The target is a TsaA-like domain-containing protein.

Target sequence: MKLTPIGTAHTEYQTKEEAPKQGKYSDKTATIEIFSEYKKGLEDVSDLEFIVVLYWQDKSDRSTLSAQPPFANREYGVFATRSPNRPNPIALCVCELVSVEDNKLEVTGLDALDGSPILDIKAYSQDIDTNKSVTKDDQ

Starting binder, a nanobody numbered sequentially along its chain: QVQLAESGGGLVQPGGSLRLSCSASGGKFIFPAMGWYRQAPGKQRELVASIRFLLPIRTNYADSVKGRFTISRDNVEKRVYLEMNNLKPEDTAVYYCNAYAKREDYWGQGTQVTVSS

The two are predicted to dock like this:
Amino acid sequence: MKLTPIGTAHTEYQTKEEAPKQGKYSDKTATIEIFSEYKKGLEDVSDLEFIVVLYWQDKSDRSTLSAQPPFANREYGVFATRSPNRPNPIALCVCELVSVEDNKLEVTGLDALDGSPILDIKAYSQDIDTNKSVTKDDQ
Amino acid sequence: QVQLAESGGGLVQPGGSLRLSCSASGGKFIFPAMGWYRQAPGKQRELVASIRFLLPIRTNYADSVKGRFTISRDNVEKRVYLEMNNLKPEDTAVYYCNAYAKREDYWGQGTQVTVSS
């Protein structure tokens, strides 16, 4: 099975050094450009306030199964970390949707390097602030 | 609209500690981020620390406070904390809670922090 990119991120971050590492939420916009063959999938997206963006961290080392998190003094198994250096460097970023025009989305909060392949876009739940992420539904 | 309630300021000796707290209320807004800014007399308001509430969760600190201050959040309540350790006279300022919602910044009334012998 192969992942098929659906688009490209256009951001101001050219290198990992420029991307937010301990970033403040930025109100600068970035553009997600969706390839024309997937444009129909953008119908109704403009109604969303927040979206989940899945993208490929193209410059990652895919050969490691270990990572040393910041502030740790040892290595851990990579799946116990959020290291971008892993077999499948899929990043998840929740973004505020500013606008949709044709095949382009303007968002805030995207931390991808410029040119990063976009893998998927999903709706984000607007009731997450109501504490419904807890395991008890009756709370 | 969004209302921010700050607490925890006061007078403390150099080397001391304070813990600021802020809660946000109002509407059904999702807050992408909250944080703390400070303003000393005659100076511009500056970022002290911020924390992103949306995945991925990230923190940011001004260089002048790294290693001494820690921002944290309460996942259950829309609340943010600032633990301030090893306080210095240059940390004296009015500290403002900030929340980002609906592409706008919201501000608390401010709480005075004074570090003096």

All structures and binding effects described here come from computation rather than measurement.

Q: Is L55M/R58N predicted to weaken or strengthen the binder's grip on the target?

A: Weaken it, severely. In the starting binder's CDR2, L55 rests against target L92 and shares a backbone hydrogen bond with target V94, while R58 forms a salt bridge with target D111. The variant has no reliable modelled placement. Neutral asparagine cannot keep the salt bridge, but either substitution could be responsible.

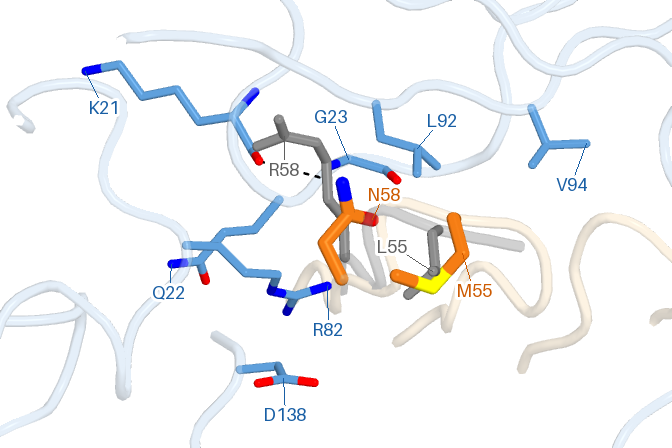
L55M/R58N, with old side chains gray, new ones orange and target residues, including L92 and V94, blue. Only one of the repeated predictions is pictured each time, with dashes for its possible hydrogen bonds; the text counts only contacts that most of the models share.

Q: Label the K102R variant as gain, loss or neutral for predicted binding.

A: Neutral. In CDR3, K102 only grazes target E49 and E96, whereas arginine forms a salt bridge with E49. The binder shifts, however, and its Y100 and R103 each lose a contact with target E96, which may cancel the benefit. The starting design stays.

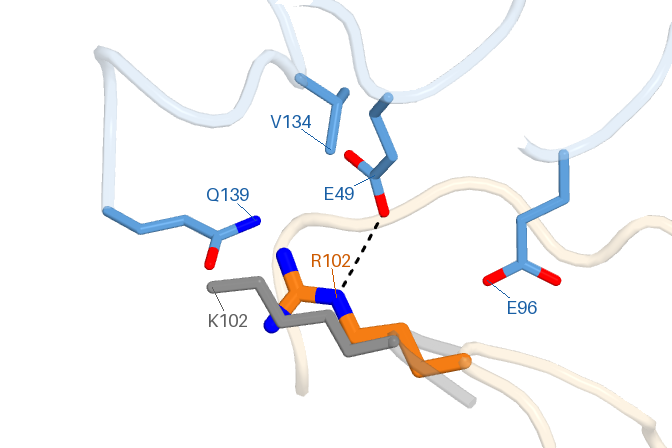
K102R with target E49 and E96.

Q: Claim: R52F and the best design so far are predicted to bind about equally. True or false?

A: False; the variant is predicted to bind far worse. R52 in CDR2 hydrogen-bonds to the backbone of target V94, in a strand. A phenylalanine side chain cannot donate that bond, which may explain why no convincing complex emerges.

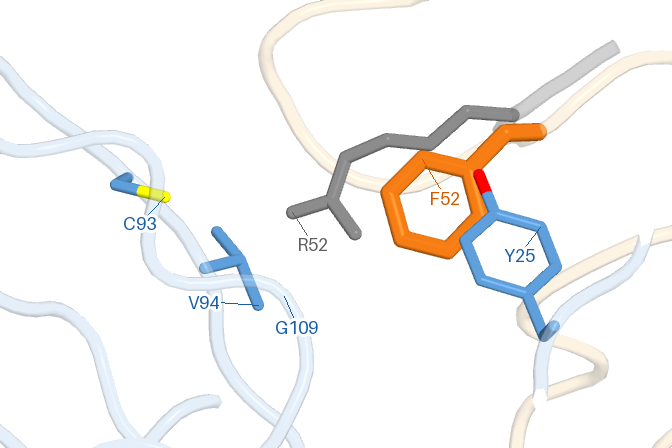
R52F with target Y25, V94 and G109.

Q: Does I30D/S50W weaken or strengthen the modelled grip?

A: Strengthens it, making this the best design so far. In CDR2, S50 lay against target K24; the larger tryptophan hydrogen-bonds to the backbone of target G23 and packs against target Y25 and K28. In CDR1, D30 gives up isoleucine's contacts with target F50, Y124 and Q126 and sits near the like-charged target D127. The binder shifts, and its R52 gains hydrogen bonds to target Y25 and the G109 backbone. Tryptophan looks the likelier source of the gain, though this pair alone cannot establish that.

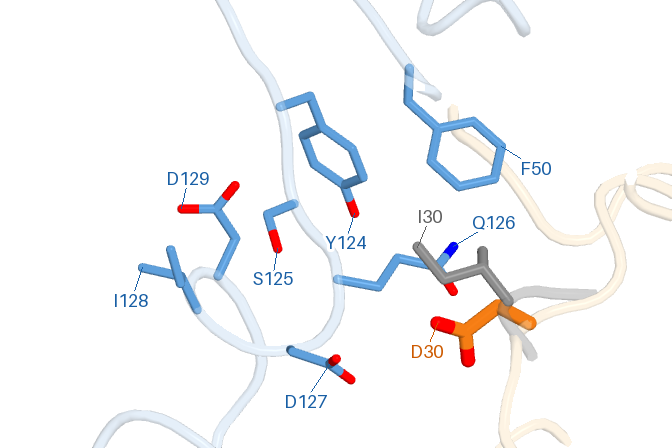
I30D with target F50, Y124, Q126 and D127.

Q: Is Y100L/R103I a gain, a loss or neutral for computed binding?

A: A large loss. In CDR3, Y100 lies against target Y25, S26 and E96 and hydrogen-bonds to E96, while R103 touches target V98. With purely hydrophobic side chains at both positions, the binder cannot be placed reliably. Their separate effects are unresolved.

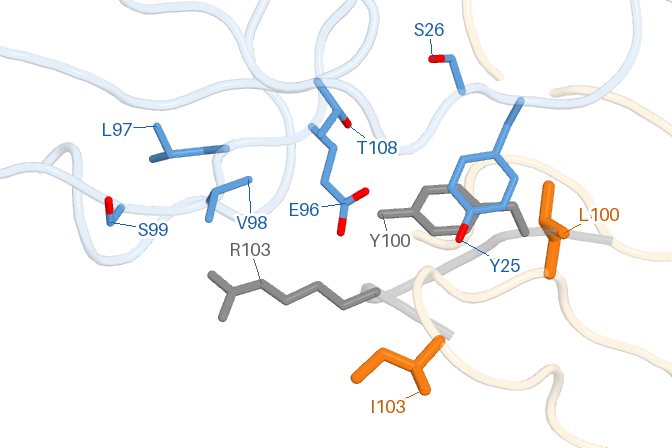
Y100L/R103I with target Y25, S26, E96 and V98.

Q: True or false: D30I leaves predicted binding about level with the best design so far.

A: False; predicted binding improves, and the variant is carried forward. Restoring isoleucine removes the negative charge near target D127 and recovers packing against target F50, Y124 and Q126, a largely aromatic patch that seems to suit a hydrophobic partner. Only S50W now differs from the start, so the tryptophan earns credit for the earlier gain.

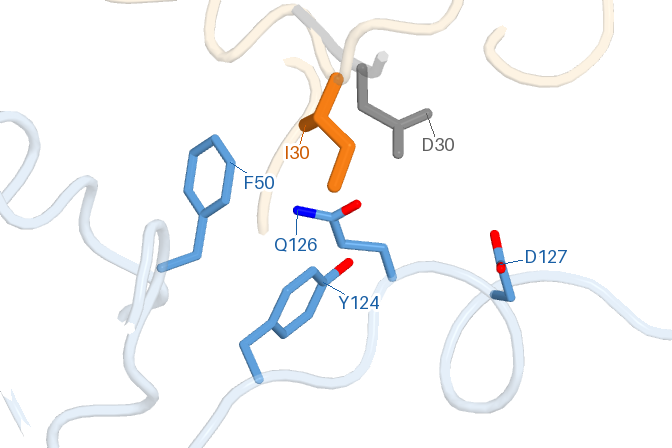
D30I with target F50, Y124, Q126 and D127.

Q: Should A33G/I57V be expected to loosen or tighten the grip?

A: Loosen it. Glycine removes the CDR1 methyl group that touches target Y25, and as the binder shifts, its P32 and R52 also lose contact with that tyrosine. Position 57 in CDR2 has no lasting target contact before or after. Poorer packing around target Y25 is a plausible cause, but I57V may contribute.

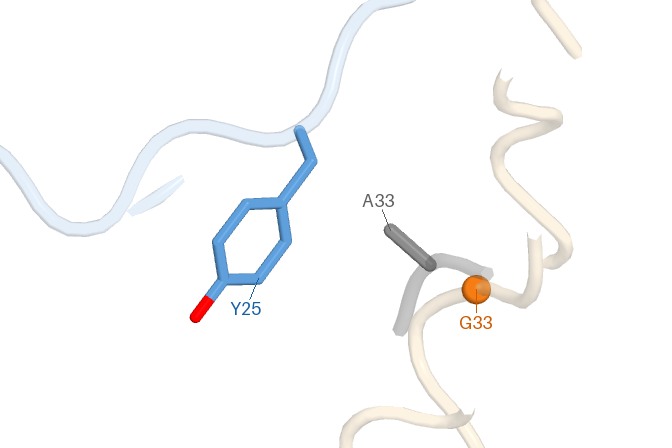
A33G with target Y25.

Q: Classify R52Q as gain, loss or neutral for predicted binding.

A: Loss, and a large one. Binder R52 now lies against target Y25 and hydrogen-bonds to it and to the backbones of target V94 and G109. Glutamine can donate hydrogen bonds too, but it is shorter and uncharged, and probably cannot span these partners. No dependable binding arrangement appears.

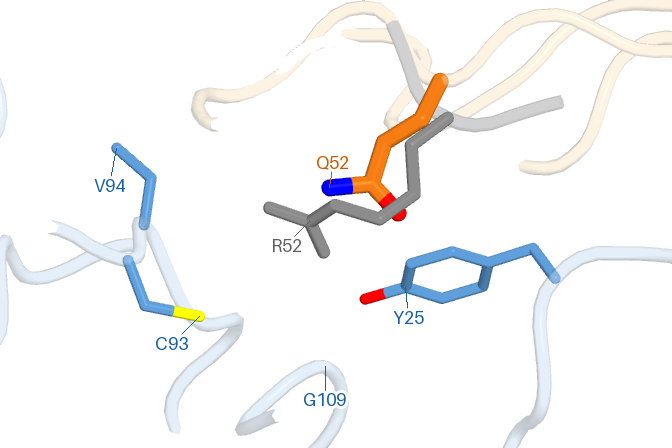
R52Q with target Y25, V94 and G109.

Q: Claim: R52P roughly matches the best design so far in computed binding. True or false?

A: False; computed binding is far worse, with no well-defined complex. Proline offers none of arginine's hydrogen bonds to target Y25, V94 and G109, and its ring may also distort the CDR2 backbone.

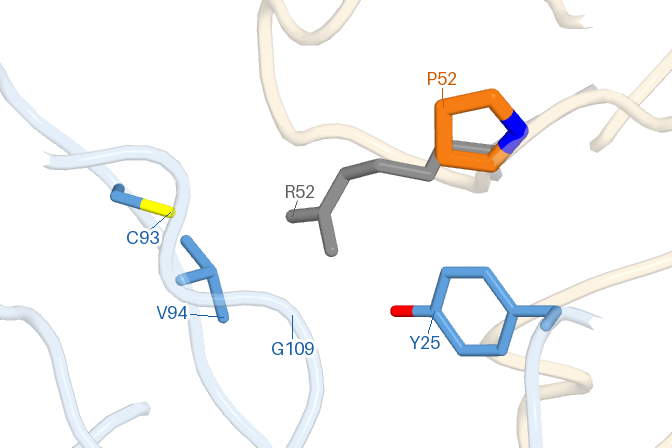
R52P laid onto the earlier design's pose, with target Y25, V94 and G109.

Q: Does Y100I weaken or strengthen the predicted grip?

A: Neither; it is essentially unchanged, and Y100 stays. Isoleucine keeps the contact with target Y25 but drops those with target S26 and E96. Elsewhere, contacts are traded: binder D105 loses its hydrogen bond to target S26, while framework N60 gains one to the backbone of target G23. Tyrosine's ring and hydroxyl therefore appear dispensable.

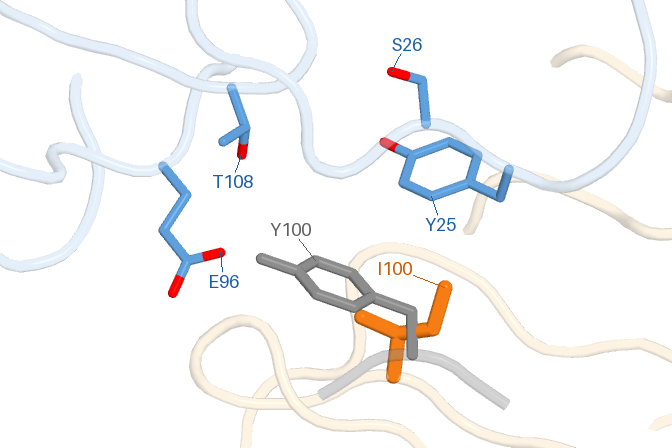
Y100I with target Y25, S26 and E96.

Q: Label P32L/R52G as gain, loss or neutral for modelled binding.

A: A large loss, leaving the binder's placement uncertain. P32 in CDR1 nestles against target Y25 and F50, where leucine may fit poorly, and glycine removes the whole hydrogen-bonding side chain of binder R52. The other substitutions at 52 suggest that losing arginine is enough, but P32L is not tested alone.

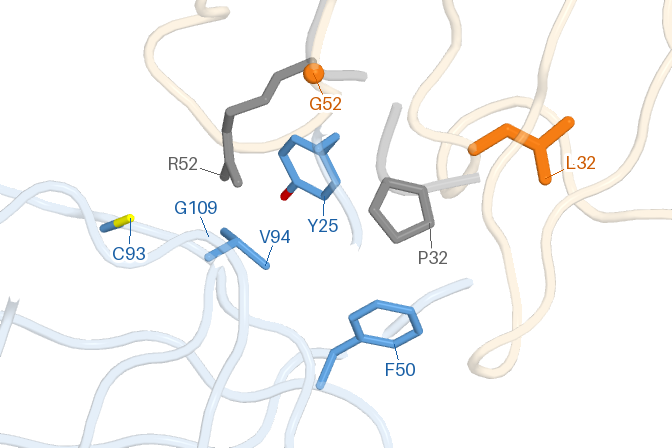
P32L/R52G laid onto the earlier design's pose, with target Y25, F50 and V94.

Q: True or false: I57T and the best design so far are expected to bind about equally.

A: False; the variant is expected to bind worse. Neither side chain at this CDR2 position keeps contact with the target. Hydrogen bonds from binder R52 to target G109 and binder D105 to target S26 disappear, but Y100I loses these without penalty, so the contacts do not explain the result.

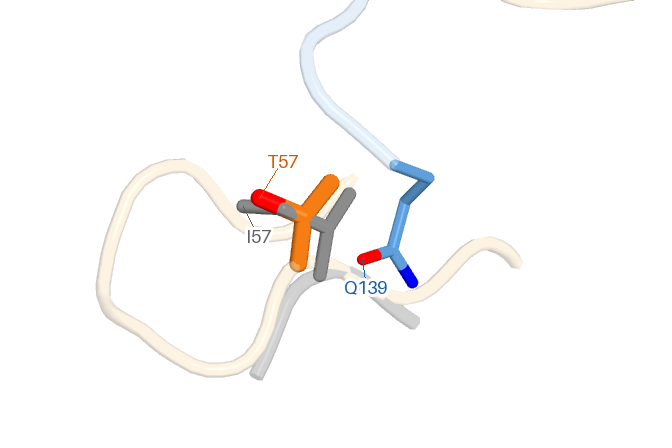
I57T with target Q139.

Q: Is Y100D predicted to weaken or strengthen the binder's hold?

A: Strengthen it, and this becomes the best design so far. Aspartate gives up tyrosine's contacts with target E96 for a salt bridge with target K24 and hydrogen bonds to the target's Y25 and S26 backbones and S26 side chain. A compact carboxylate seems well suited to this helical stretch, where hydrogen-bond donors sit beside a positive charge. The binder shifts, and its K102 trades a salt bridge with target E49 for contacts with target S26 and E96.

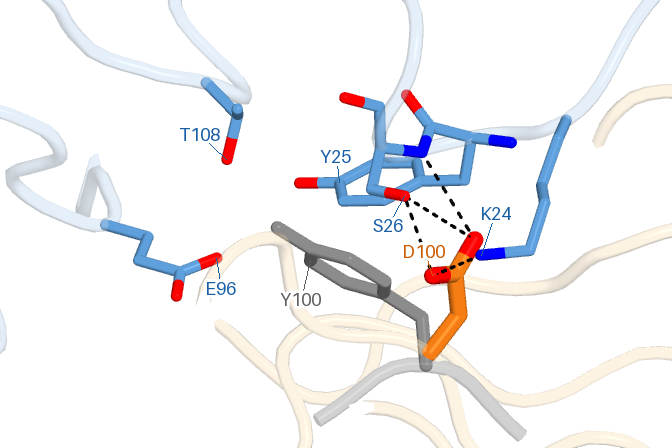
Y100D with target K24, Y25, S26 and E96.

Q: For predicted binding, is D100T a gain, a loss or neutral?

A: Loss. Threonine rests against target Y25 and S26 but makes neither the salt bridge with target K24 nor aspartate's hydrogen bonds, and the binder moves. This suggests that aspartate's advantage comes from its carboxylate rather than small size alone.

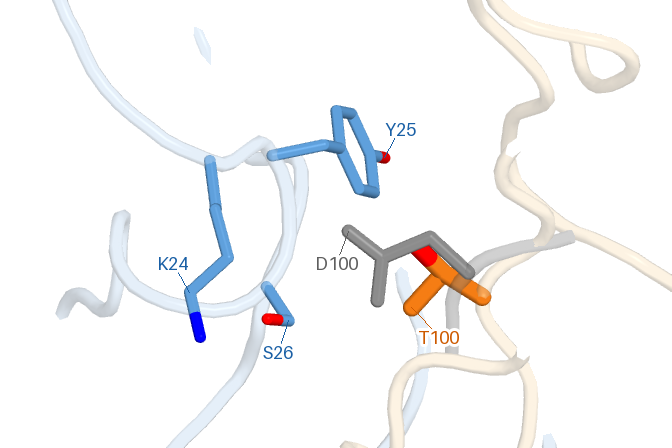
D100T with target K24, Y25 and S26.

Q: Claim: K102R, now alongside W50 and D100, is predicted to bind about as well as the best design so far. True or false?

A: True, and lysine stays. Both residues lie against target S26, V98 and T108 and hydrogen-bond through their backbone to target E96. Arginine adds a bond to the backbone of target S26, while binder L55 loses touch with target R82. Either long, positive side chain seems to serve.

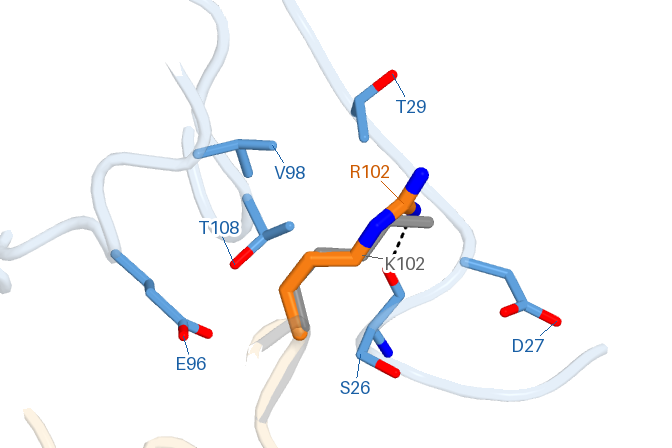
K102R with target S26, E96, V98 and T108.

Q: Does A33Y weaken or strengthen the computed grip?

A: Weakens it greatly. Alanine in CDR1 fits against target Y25, whereas tyrosine merely brushes target G109. The binder shifts, pulling its P32 off target Y25 and E96 and its framework Y37 off target K24. There is probably too little room for an aromatic ring.

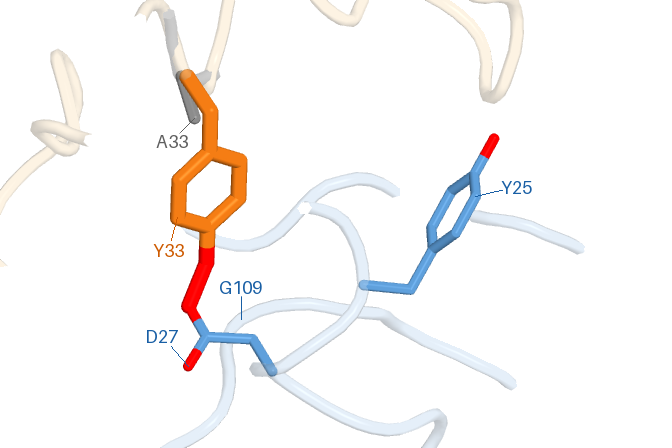
A33Y with target Y25, D27 and G109.

Q: Label L54W as gain, loss or neutral for predicted binding.

A: A large loss. L54 in CDR2 sits among target F50, V94 and Y124. Tryptophan is also hydrophobic but likely too bulky for this site, and the variant finds no trustworthy placement.

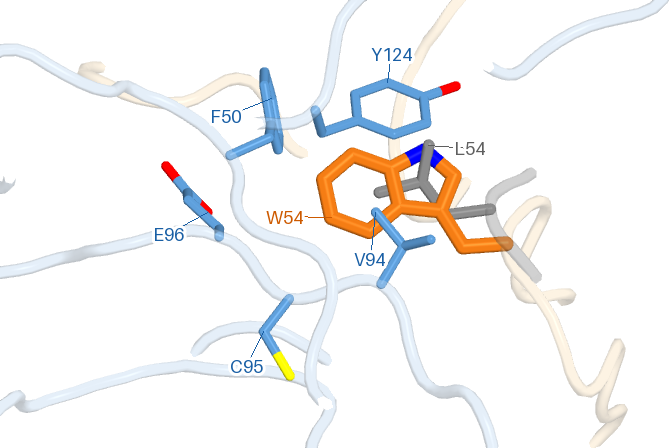
L54W laid onto the earlier design's pose, with target F50, V94 and Y124.

The best design overall carries S50W/Y100D. It has a confidently modelled interface and is predicted to bind far better than the start.

Final sequence: QVQLAESGGGLVQPGGSLRLSCSASGGKFIFPAMGWYRQAPGKQRELVAWIRFLLPIRTNYADSVKGRFTISRDNVEKRVYLEMNNLKPEDTAVYYCNADAKREDYWGQGTQVTVSS

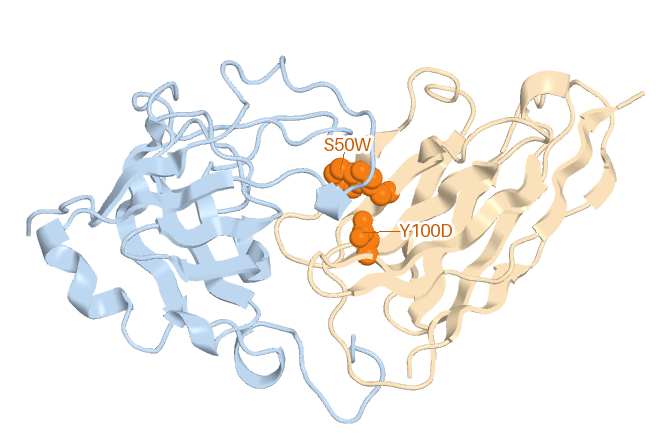
The final complex, with the target pale blue, the binder pale orange and the S50W/Y100D side chains as orange spheres.

The predictions favor a binder that surrounds target K24, Y25 and S26, with tryptophan at binder position 50 against the tyrosine, a small alanine at 33 against the same residue, and aspartate at 100 to meet the lysine and nearby hydrogen-bond donors. They favor arginine at 52 to link target Y25 with the V94 backbone, and aliphatic side chains at 30 and 54 against the patch around target F50. Binder position 102 accepts lysine or arginine. Binder I57 is worth keeping for unclear reasons, as are P32, L55, R58 and R103, though these are tested only in paired substitutions. The predictions argue against replacing the binder's R52, placing bulky aromatics at 33 or 54, or putting a negative charge at 30 near target D127.